The target was a YCII-related domain-containing protein from Actinomycetes, and the binder was a three-helix minibinder of 70 residues. The site poses a mixed chemical problem. Arginines crowd a helical surface that also carries acidic side chains, while aromatic and aliphatic groups lie nearby and a strand offers its backbone for hydrogen bonding. A binder must therefore match charge, cover greasy surface and satisfy polar backbone groups at once. Nothing here was tested at the bench: the structures and the effects on binding are all a model's predictions.

Target sequence: MEFALLVFGQETDWDRMTPQEREERFTANRAYGRAMTEAGVRIVYGARLARPACAEHEERAGEGVREVGGLWIIDVPSEEEALSWARAMPLSDSGRVEVRRCDGPPRDRESARPPA

Starting binder: SPIPEWEYNMMFGPLNDRELEQWMAELEASYAEYQEELAQQATPDPALAQRAKDVEEQMEALREYRARRA

Folding the sequences together gives this model.
């Protein structure tokens, strides 16, 4: 099953971090993704997200869209395992993650892609 | 071995070329500082050595990412 892990928090804003904070956040995120792949989790997608292109429309798009700064899509056997990985995510004090199941047909045509 | 696409996206997306240049300069400055501090220690601090290694790996990944986009 594919789950989206939506990452929220001001600490993911590259412009507001010190160079040392960026180094540490990068290292922690890389270690997190590698821990998932070592455990046999397929990472369908992972990215840091840009700030919203249209900040003046944030009232219409809702406050949550403005705060999203990262995304993981992972393939795990259950919601319980997705929640377990969400709890293991390296987050700042104000950071949080939201777990959403992908409600689409299974993506089996790319499931056999070899690891890089 | 190839770095997976999600690793690049987590490291460097959504940065533009100017921001990537700034990021490389910051990594190079951090690496130079960590190496200078390690060279002054009689018994190198393992945590500092690990941080220098992490920065070196980030610089290598950034160089490869930029080369792929050229």

In the starting model, helix 1 of the binder lay across the target's strand residues Ile43 to Arg48 and Trp72, with binder Trp6, Asn9 and Met10 facing them. Binder Glu7 paired with target Arg30 and Arg34. Helices 2 and 3 covered the target's helical surface around Pro19, Arg22, Glu23 and Phe26. Each round below altered the parent, meaning the best design so far, and a variant became the new parent only if it was predicted to bind better.

**Round 1: p.Glu7Lys + p.Asn9Lys + p.Pro14Leu**

The variant carrying these three mutations was predicted to bind the target far worse than the starting design, which remained the parent. In that parent, Glu7 on helix 1 formed salt bridges with target Arg30 and Arg34, Asn9 packed against Ala47 and shared a backbone hydrogen bond with Arg48, and Pro14 in the following loop packed on Arg48 and Ala50. The variant's own pose was too uncertain to read contacts from. Placing a positive Lys7 near two arginines probably contributed, though the three changes cannot be separated.

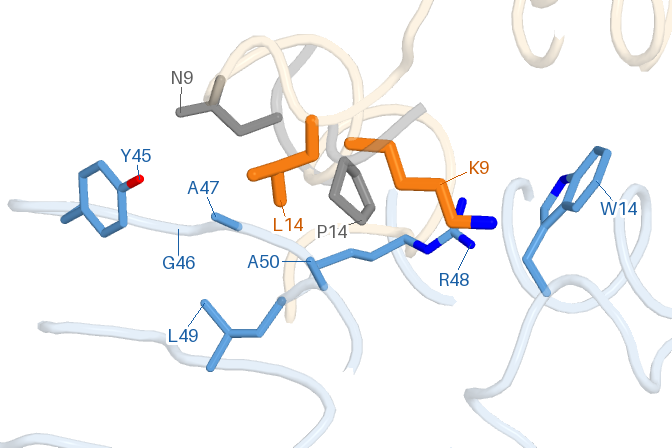
Binder mutations p.Asn9Lys and p.Pro14Leu laid onto the earlier design's pose, with the old side chains gray, the new ones orange and target residues, including Tyr45, Ala47 and Arg48, blue. Here and below, any dashes link polar atoms that lie close in one sampled model; the discussion ignores those that don't recur across predictions.

**Round 2: p.Tyr8Leu + p.Asn9Arg**

With both mutations present, the binder's hold on the target was predicted to tighten, and this variant became the parent. Residue 8, on helix 1, had no lasting contact with the target before or after. Arg9 kept the packing on target Ala47 and the backbone hydrogen bond with Arg48, then added packing on Tyr45 and a side-chain hydrogen bond to the backbone of Gly46. The longer, polar arginine side chain plausibly explains the gain, but p.Tyr8Leu was not tested apart from it.

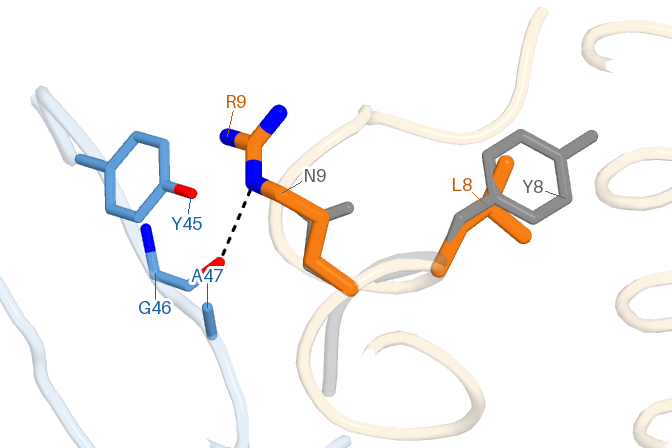
Binder mutations p.Asn9Arg and p.Tyr8Leu beside target residues Tyr45, Gly46 and Ala47.

**Round 3: p.Gln58Ile**

Following this mutation on helix 3, the complex was predicted to be about as stable as before, so the parent stood. Gln58 had hydrogen-bonded through its side chain to the backbone of target Glu23 while packing on Glu23 and Phe26. Ile58 gave up the hydrogen bond and kept the packing. Its greasier side chain may have compensated for the lost polar contact.

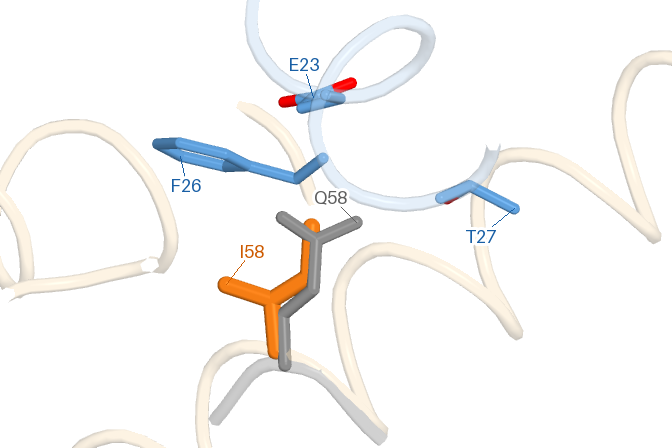
Binder mutation p.Gln58Ile beside target residues Glu23, Phe26 and Thr27.

**Round 4: p.Met11Asp**

For binding to the target, this helix 1 mutation was predicted to be harmful, and the parent was retained. The listed contacts did not change: residue 11 still packed on target Phe26, and its backbone still hydrogen-bonded to Arg48. The likely difference lay in the quality of the packing, since a charged aspartate suits an aromatic ring less well than methionine does.

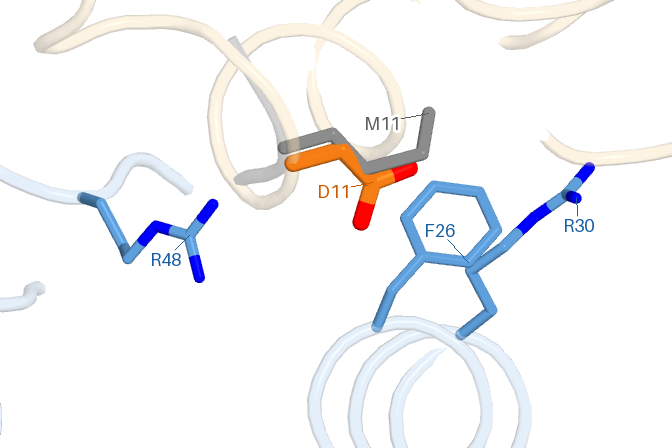
Binder mutation p.Met11Asp beside target residues Phe26, Arg30 and Arg48.

**Round 5: p.Trp6Phe**

The effect of this mutation on binding, judged against the parent, was predicted to be neutral, and the parent stayed in place. Trp6, on helix 1, had packed on target Gly33, Arg34, Ile43, Gly46 and Trp72. The smaller Phe6 lost Gly33 and Arg34 but held on to the other three. Keeping an aromatic ring against Ile43 and Trp72 was apparently enough.

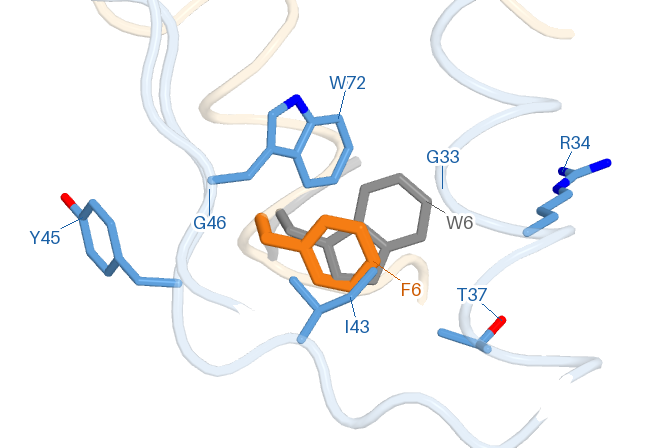
Binder mutation p.Trp6Phe beside target residues Gly33, Arg34, Ile43 and Trp72.

**Round 6: p.Trp6Val + p.Arg9Gln**

With this pair, the binder was predicted to end up binding far worse, and the parent was unchanged. Val6 touched the same target residues as Phe6 had, namely Ile43, Gly46 and Trp72, but with a smaller, non-aromatic side chain. Gln9 kept Ala47 and the backbone hydrogen bond with Arg48, while losing Tyr45 and the hydrogen bond to the Gly46 backbone. Lost bulk at 6 and lost reach at 9 could both have mattered; the round does not apportion the damage.

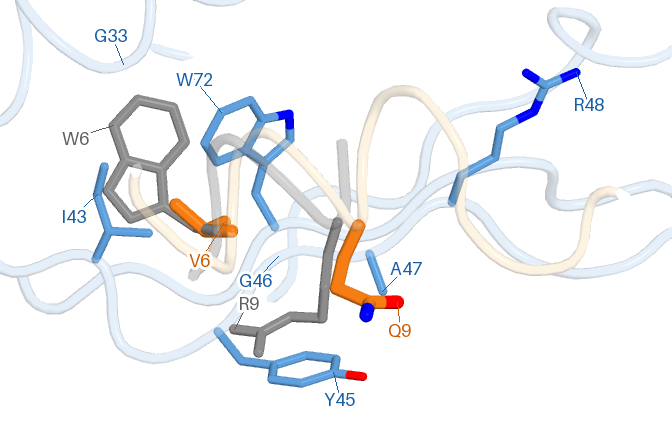
Binder mutations p.Trp6Val and p.Arg9Gln beside target residues Ile43, Tyr45, Gly46 and Trp72.

**Round 7: p.Ser30Leu**

The p.Ser30Leu variant was predicted to bind the target better, and it became the parent. Ser30, on helix 2, had hydrogen-bonded to target Glu23. Leu30 instead packed on Pro19 and Gln20. The gain came despite the loss of a second hydrogen bond to Glu23, from binder Tyr34, and the approach of binder Asp54 to that same acid. Greater hydrophobic coverage by leucine probably outweighed these polar costs.

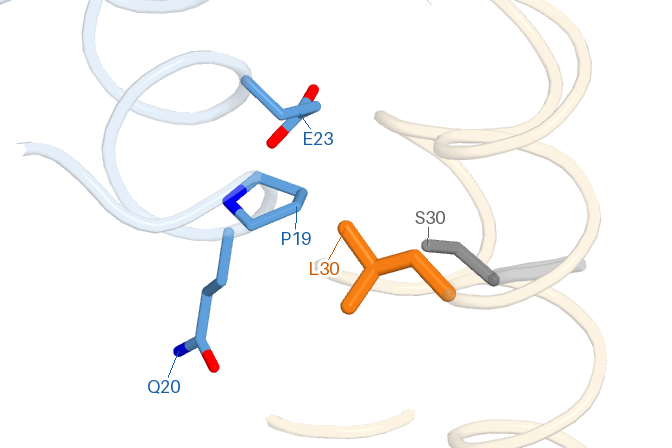
Binder mutation p.Ser30Leu beside target residues Pro19, Gln20 and Glu23.

**Round 8: p.Arg9Gln + p.Glu26Lys + p.Glu57Asp**

With these three mutations present, the binder's hold was predicted to loosen, and the parent was kept. Gln9 again lost target Tyr45 and the Gly46 backbone. On helix 2, Glu26 had formed a salt bridge with Arg22; Lys26 still packed on Pro19 but set like charges close together. On helix 3, Asp57 made only marginal contact with Arg30, where Glu57 had formed a salt bridge, although binder Glu7 now paired with that arginine. Weakened charge pairing is a reasonable suspect, with no single change isolated.

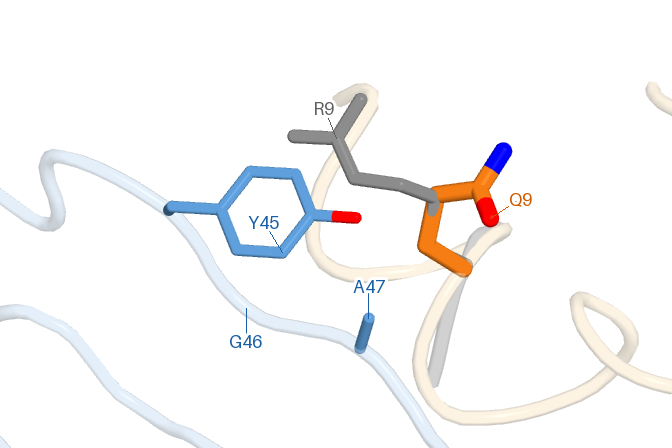
Binder mutation p.Arg9Gln beside target residues Tyr45, Gly46 and Ala47.

**Round 9: p.Arg9Val + p.Pro14Asp**

Following these two mutations, the complex was predicted to be far less stable, and the parent remained. Val9 kept only its packing on target Ala47, losing Tyr45 and both hydrogen bonds, to Gly46 and Arg48. Asp14 gained a salt bridge with Arg48 but no longer packed on Leu49 or Ala50. Binder Met11 also lost its backbone hydrogen bond to Arg48, while Glu7 gained a salt bridge with Arg30. The new charge pairs evidently did not make up for the losses, of which valine's inability to hydrogen-bond through its side chain was probably one.

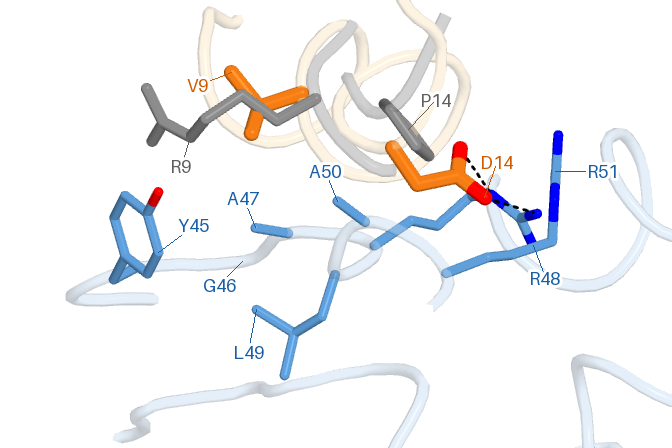
Binder mutations p.Pro14Asp and p.Arg9Val beside target residues Tyr45, Gly46, Ala47 and Arg48.

**Round 10: p.Glu7Ile**

For binding, this mutation was predicted to be harmful, so the parent was not replaced. Glu7 had packed on target Arg30 and paired with Arg34. Ile7 packed on Phe26 and Arg30 but could form no salt bridge, which likely accounts for the decline. Nearby, binder Trp6 lost its packing on Arg34 and Trp23 its packing on Glu23, while Gln58 gained packing on Glu23.

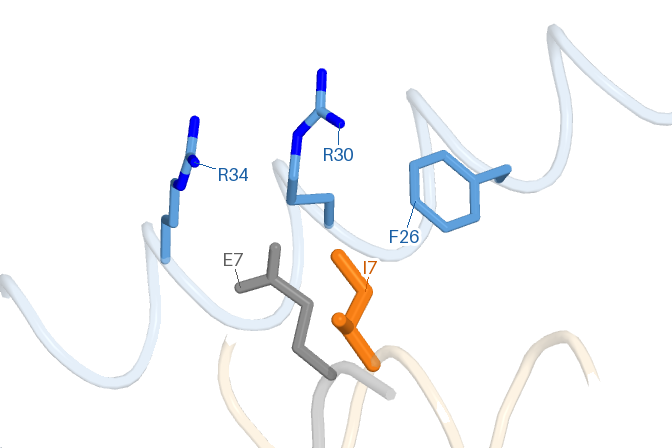
Binder mutation p.Glu7Ile beside target residues Phe26, Arg30 and Arg34.

**Round 11: p.Leu15Glu**

Judged against the parent, the predicted effect of this loop mutation was a large reduction in binding, and the parent stood. Leu15 had no lasting target contact in that model, and Glu15 only grazed target Arg48 and Ala50. Binder Met11 lost its backbone hydrogen bond to Arg48 and Pro14 its packing there, while Glu7 and Gln58 gained contacts with Arg30 and Glu23. These mixed shifts do not explain so large a drop.

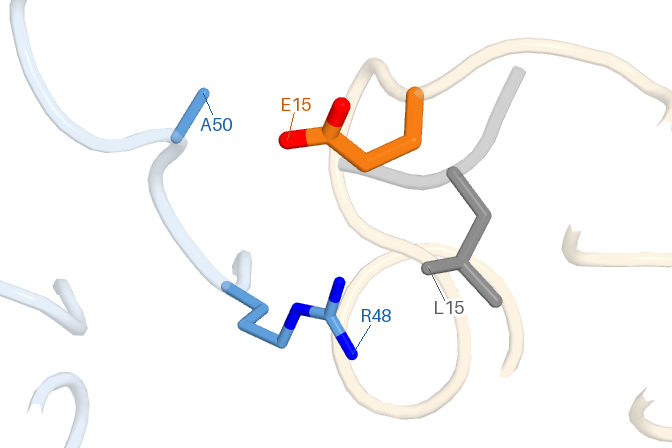
Binder mutation p.Leu15Glu beside target residues Arg48 and Ala50.

**Round 12: p.Val55Tyr**

With tyrosine at position 55 of helix 3, the binder was predicted to end up binding worse, and the parent was retained. Both side chains packed on target Glu23. The only other recorded change was that binder Trp23 lost its packing on Pro19. Tyrosine's bulk may have disturbed the neighboring packing, but the contacts give little to go on.

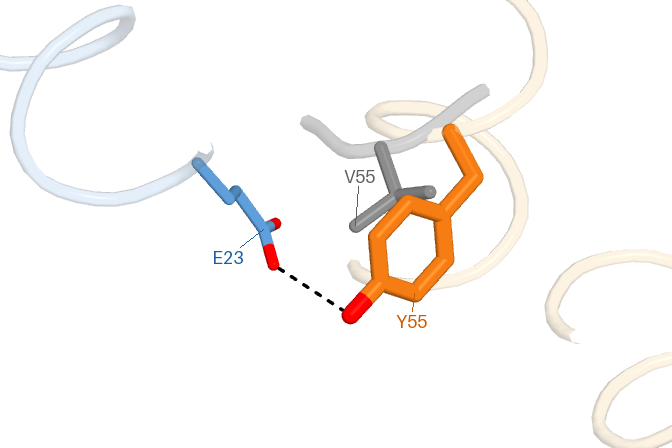
Binder mutation p.Val55Tyr beside target residue Glu23.

**Round 13: p.Pro14Gly**

The p.Pro14Gly variant was predicted to bind the target better, and it became the parent. Pro14 had packed on target Arg48, Leu49 and Ala50, contacts that became marginal with glycine. Binder Met11 exchanged its backbone hydrogen bond to Arg48 for packing on Arg30, Glu7 added a salt bridge with Arg30, and Gln58 hydrogen-bonded to Glu23. Glycine's flexibility may have let the loop and helix 1 settle differently.

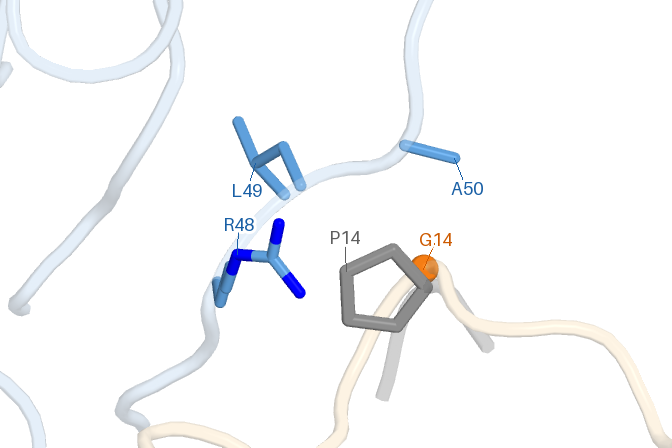
Binder mutation p.Pro14Gly beside target residues Arg48, Leu49 and Ala50.

**Round 14: p.Pro2Asn + p.Trp23Ala + p.Gln58Ile**

With these three mutations present, the binder's hold was predicted to tighten, and the variant became the parent. Residue 2 lay away from the target throughout. Trp23, on helix 2, had packed on target Pro19, Arg22, Glu23 and Phe26; Ala23 kept only Phe26. Ile58 likewise kept Phe26 but lost its contacts with Glu23. Binder Met10 and Met11 gained backbone hydrogen bonds to Asn29 and Arg48, and Phe12 packed on Phe26, although Glu7 lost its salt bridge with Arg30. The smaller alanine may have allowed this closer fit of helix 1, but the mutations were not separated.

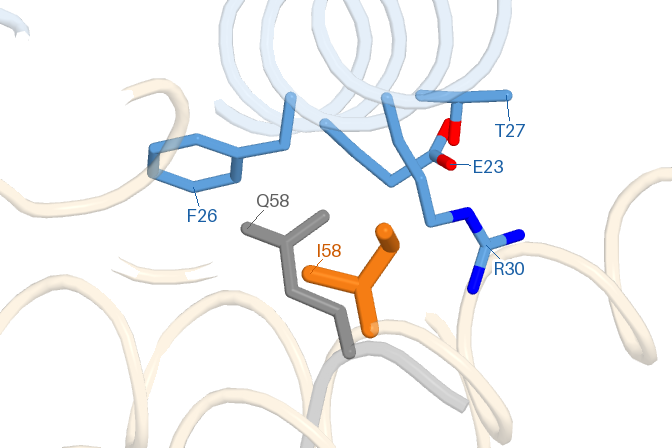
Binder mutation p.Gln58Ile beside target residues Glu23, Phe26, Thr27 and Arg30.

**Round 15: p.Leu15Ser + p.Val55Leu**

Following this pair, the complex was predicted to be far less stable, and the parent was unchanged. Leu15 now packed on target Phe26 and Arg48; Ser15 replaced that with a hydrogen bond to Arg48. Leu55 packed on Glu23 just as Val55 had. Binder Met10 and Met11 lost their backbone hydrogen bonds and Trp6 its packing on Thr37, while Gly13 gained a backbone hydrogen bond to Arg48. Loss of hydrophobic cover at 15 is a plausible cause, though p.Val55Leu cannot be excluded.

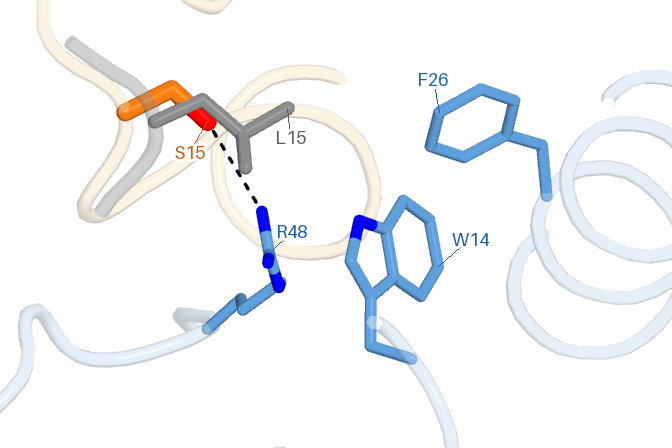
Binder mutation p.Leu15Ser beside target residues Trp14, Phe26 and Arg48.

**Round 16: p.Glu19Gly + p.Arg51Gly + p.Glu57Asp**

For binding to the target, these three mutations together were predicted to be inconsequential, and the parent stayed in place. Gly19, on helix 2, removed a negative charge from beside target Asp15. Gly51, on helix 3, gave up a marginal contact with Gln20. Asp57 reduced the salt bridge with Arg30 to a marginal contact. Relief of like charges at 19 may have offset the weaker pairing at 57.

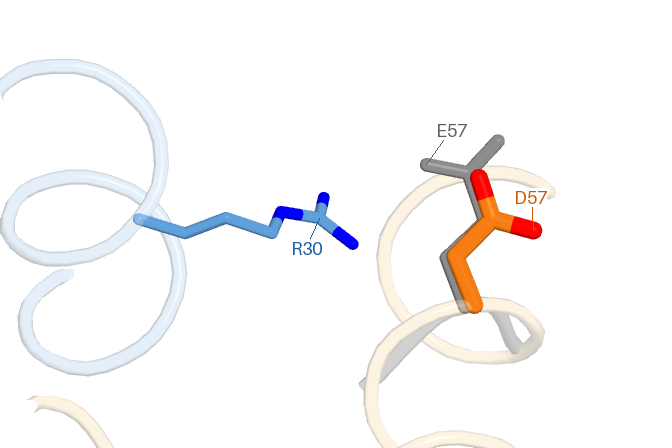
Binder mutation p.Glu57Asp beside target residue Arg30.

**Round 17: p.Leu8Phe + p.Arg9Asn + p.Asp54Asn**

The combined effect of these mutations, judged against the parent, was predicted to be a large reduction in binding, and the parent was kept. Phe8 made no lasting target contact. Asn9 retained target Ala47 and the hydrogen bond to the Gly46 backbone, but lost Tyr45 and the backbone hydrogen bond with Arg48. Asn54, on helix 3, gained a hydrogen bond to Glu23. Binder Met10 and Met11 again lost their backbone hydrogen bonds, although Glu7 regained Arg30 and Gly13 reached Arg48. The shorter side chain at 9 probably contributed, within a wider shift of helix 1.

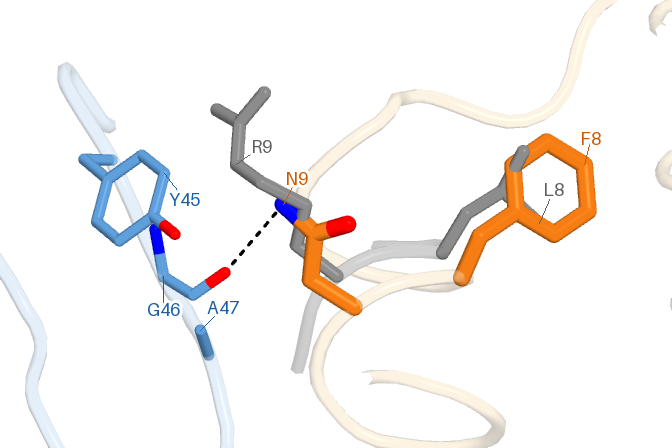
Binder mutations p.Arg9Asn and p.Leu8Phe beside target residues Tyr45, Gly46 and Ala47.

**The final design and what the site favors**

The best design was the variant from round 14, predicted to bind far better than the starting design.

Final binder: SNIPEWELRMMFGGLNDRELEQAMAELEALYAEYQEELAQQATPDPALAQRAKDVEEIMEALREYRARRA

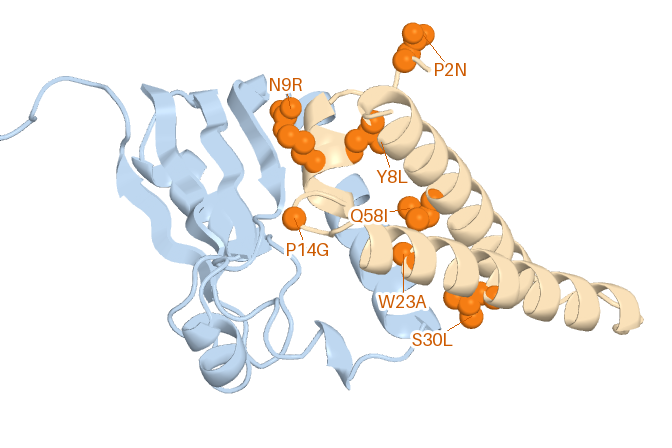
The whole final complex, with the target pale blue, the binder pale orange and the side chains that differ from the start shown as orange spheres.

The predictions favored a binder whose helix 1 carries most of the interface. Position 6 wanted an aromatic side chain against target Ile43 and Trp72: tryptophan and phenylalanine were equivalent, whereas valine appeared only in a much weaker pair. Position 7 wanted an acid facing Arg30 and Arg34; isoleucine alone was worse, and lysine featured in a poor combination. Position 9 favored arginine, which reached Tyr45 and the Gly46 backbone. Glutamine, valine and asparagine there all accompanied losses, but always alongside other mutations. Position 11 favored methionine over aspartate beside Phe26.

In the loop, glycine was preferred to proline at 14, and leucine at 15 was best left alone: glutamate was much worse by itself, and serine fell in a much weaker pair. On helix 2, leucine at 30 was favored over serine, and glutamate at 26 suited Arg22. Alanine at 23 was accepted, though only as part of a successful set. On helix 3, valine at 55 was preferred to tyrosine, isoleucine at 58 was at least tolerated, and an acid at 57 faced Arg30, with aspartate acceptable in one combination.

The changes to avoid, on these predictions, are positive charge facing the target's arginines at positions 7 and 26, charge against Phe26 at position 11, and loss of the hydrophobic side chain at 15. Arg9 shows that this is no blanket rule against positive charge: what matters is which target groups a side chain meets.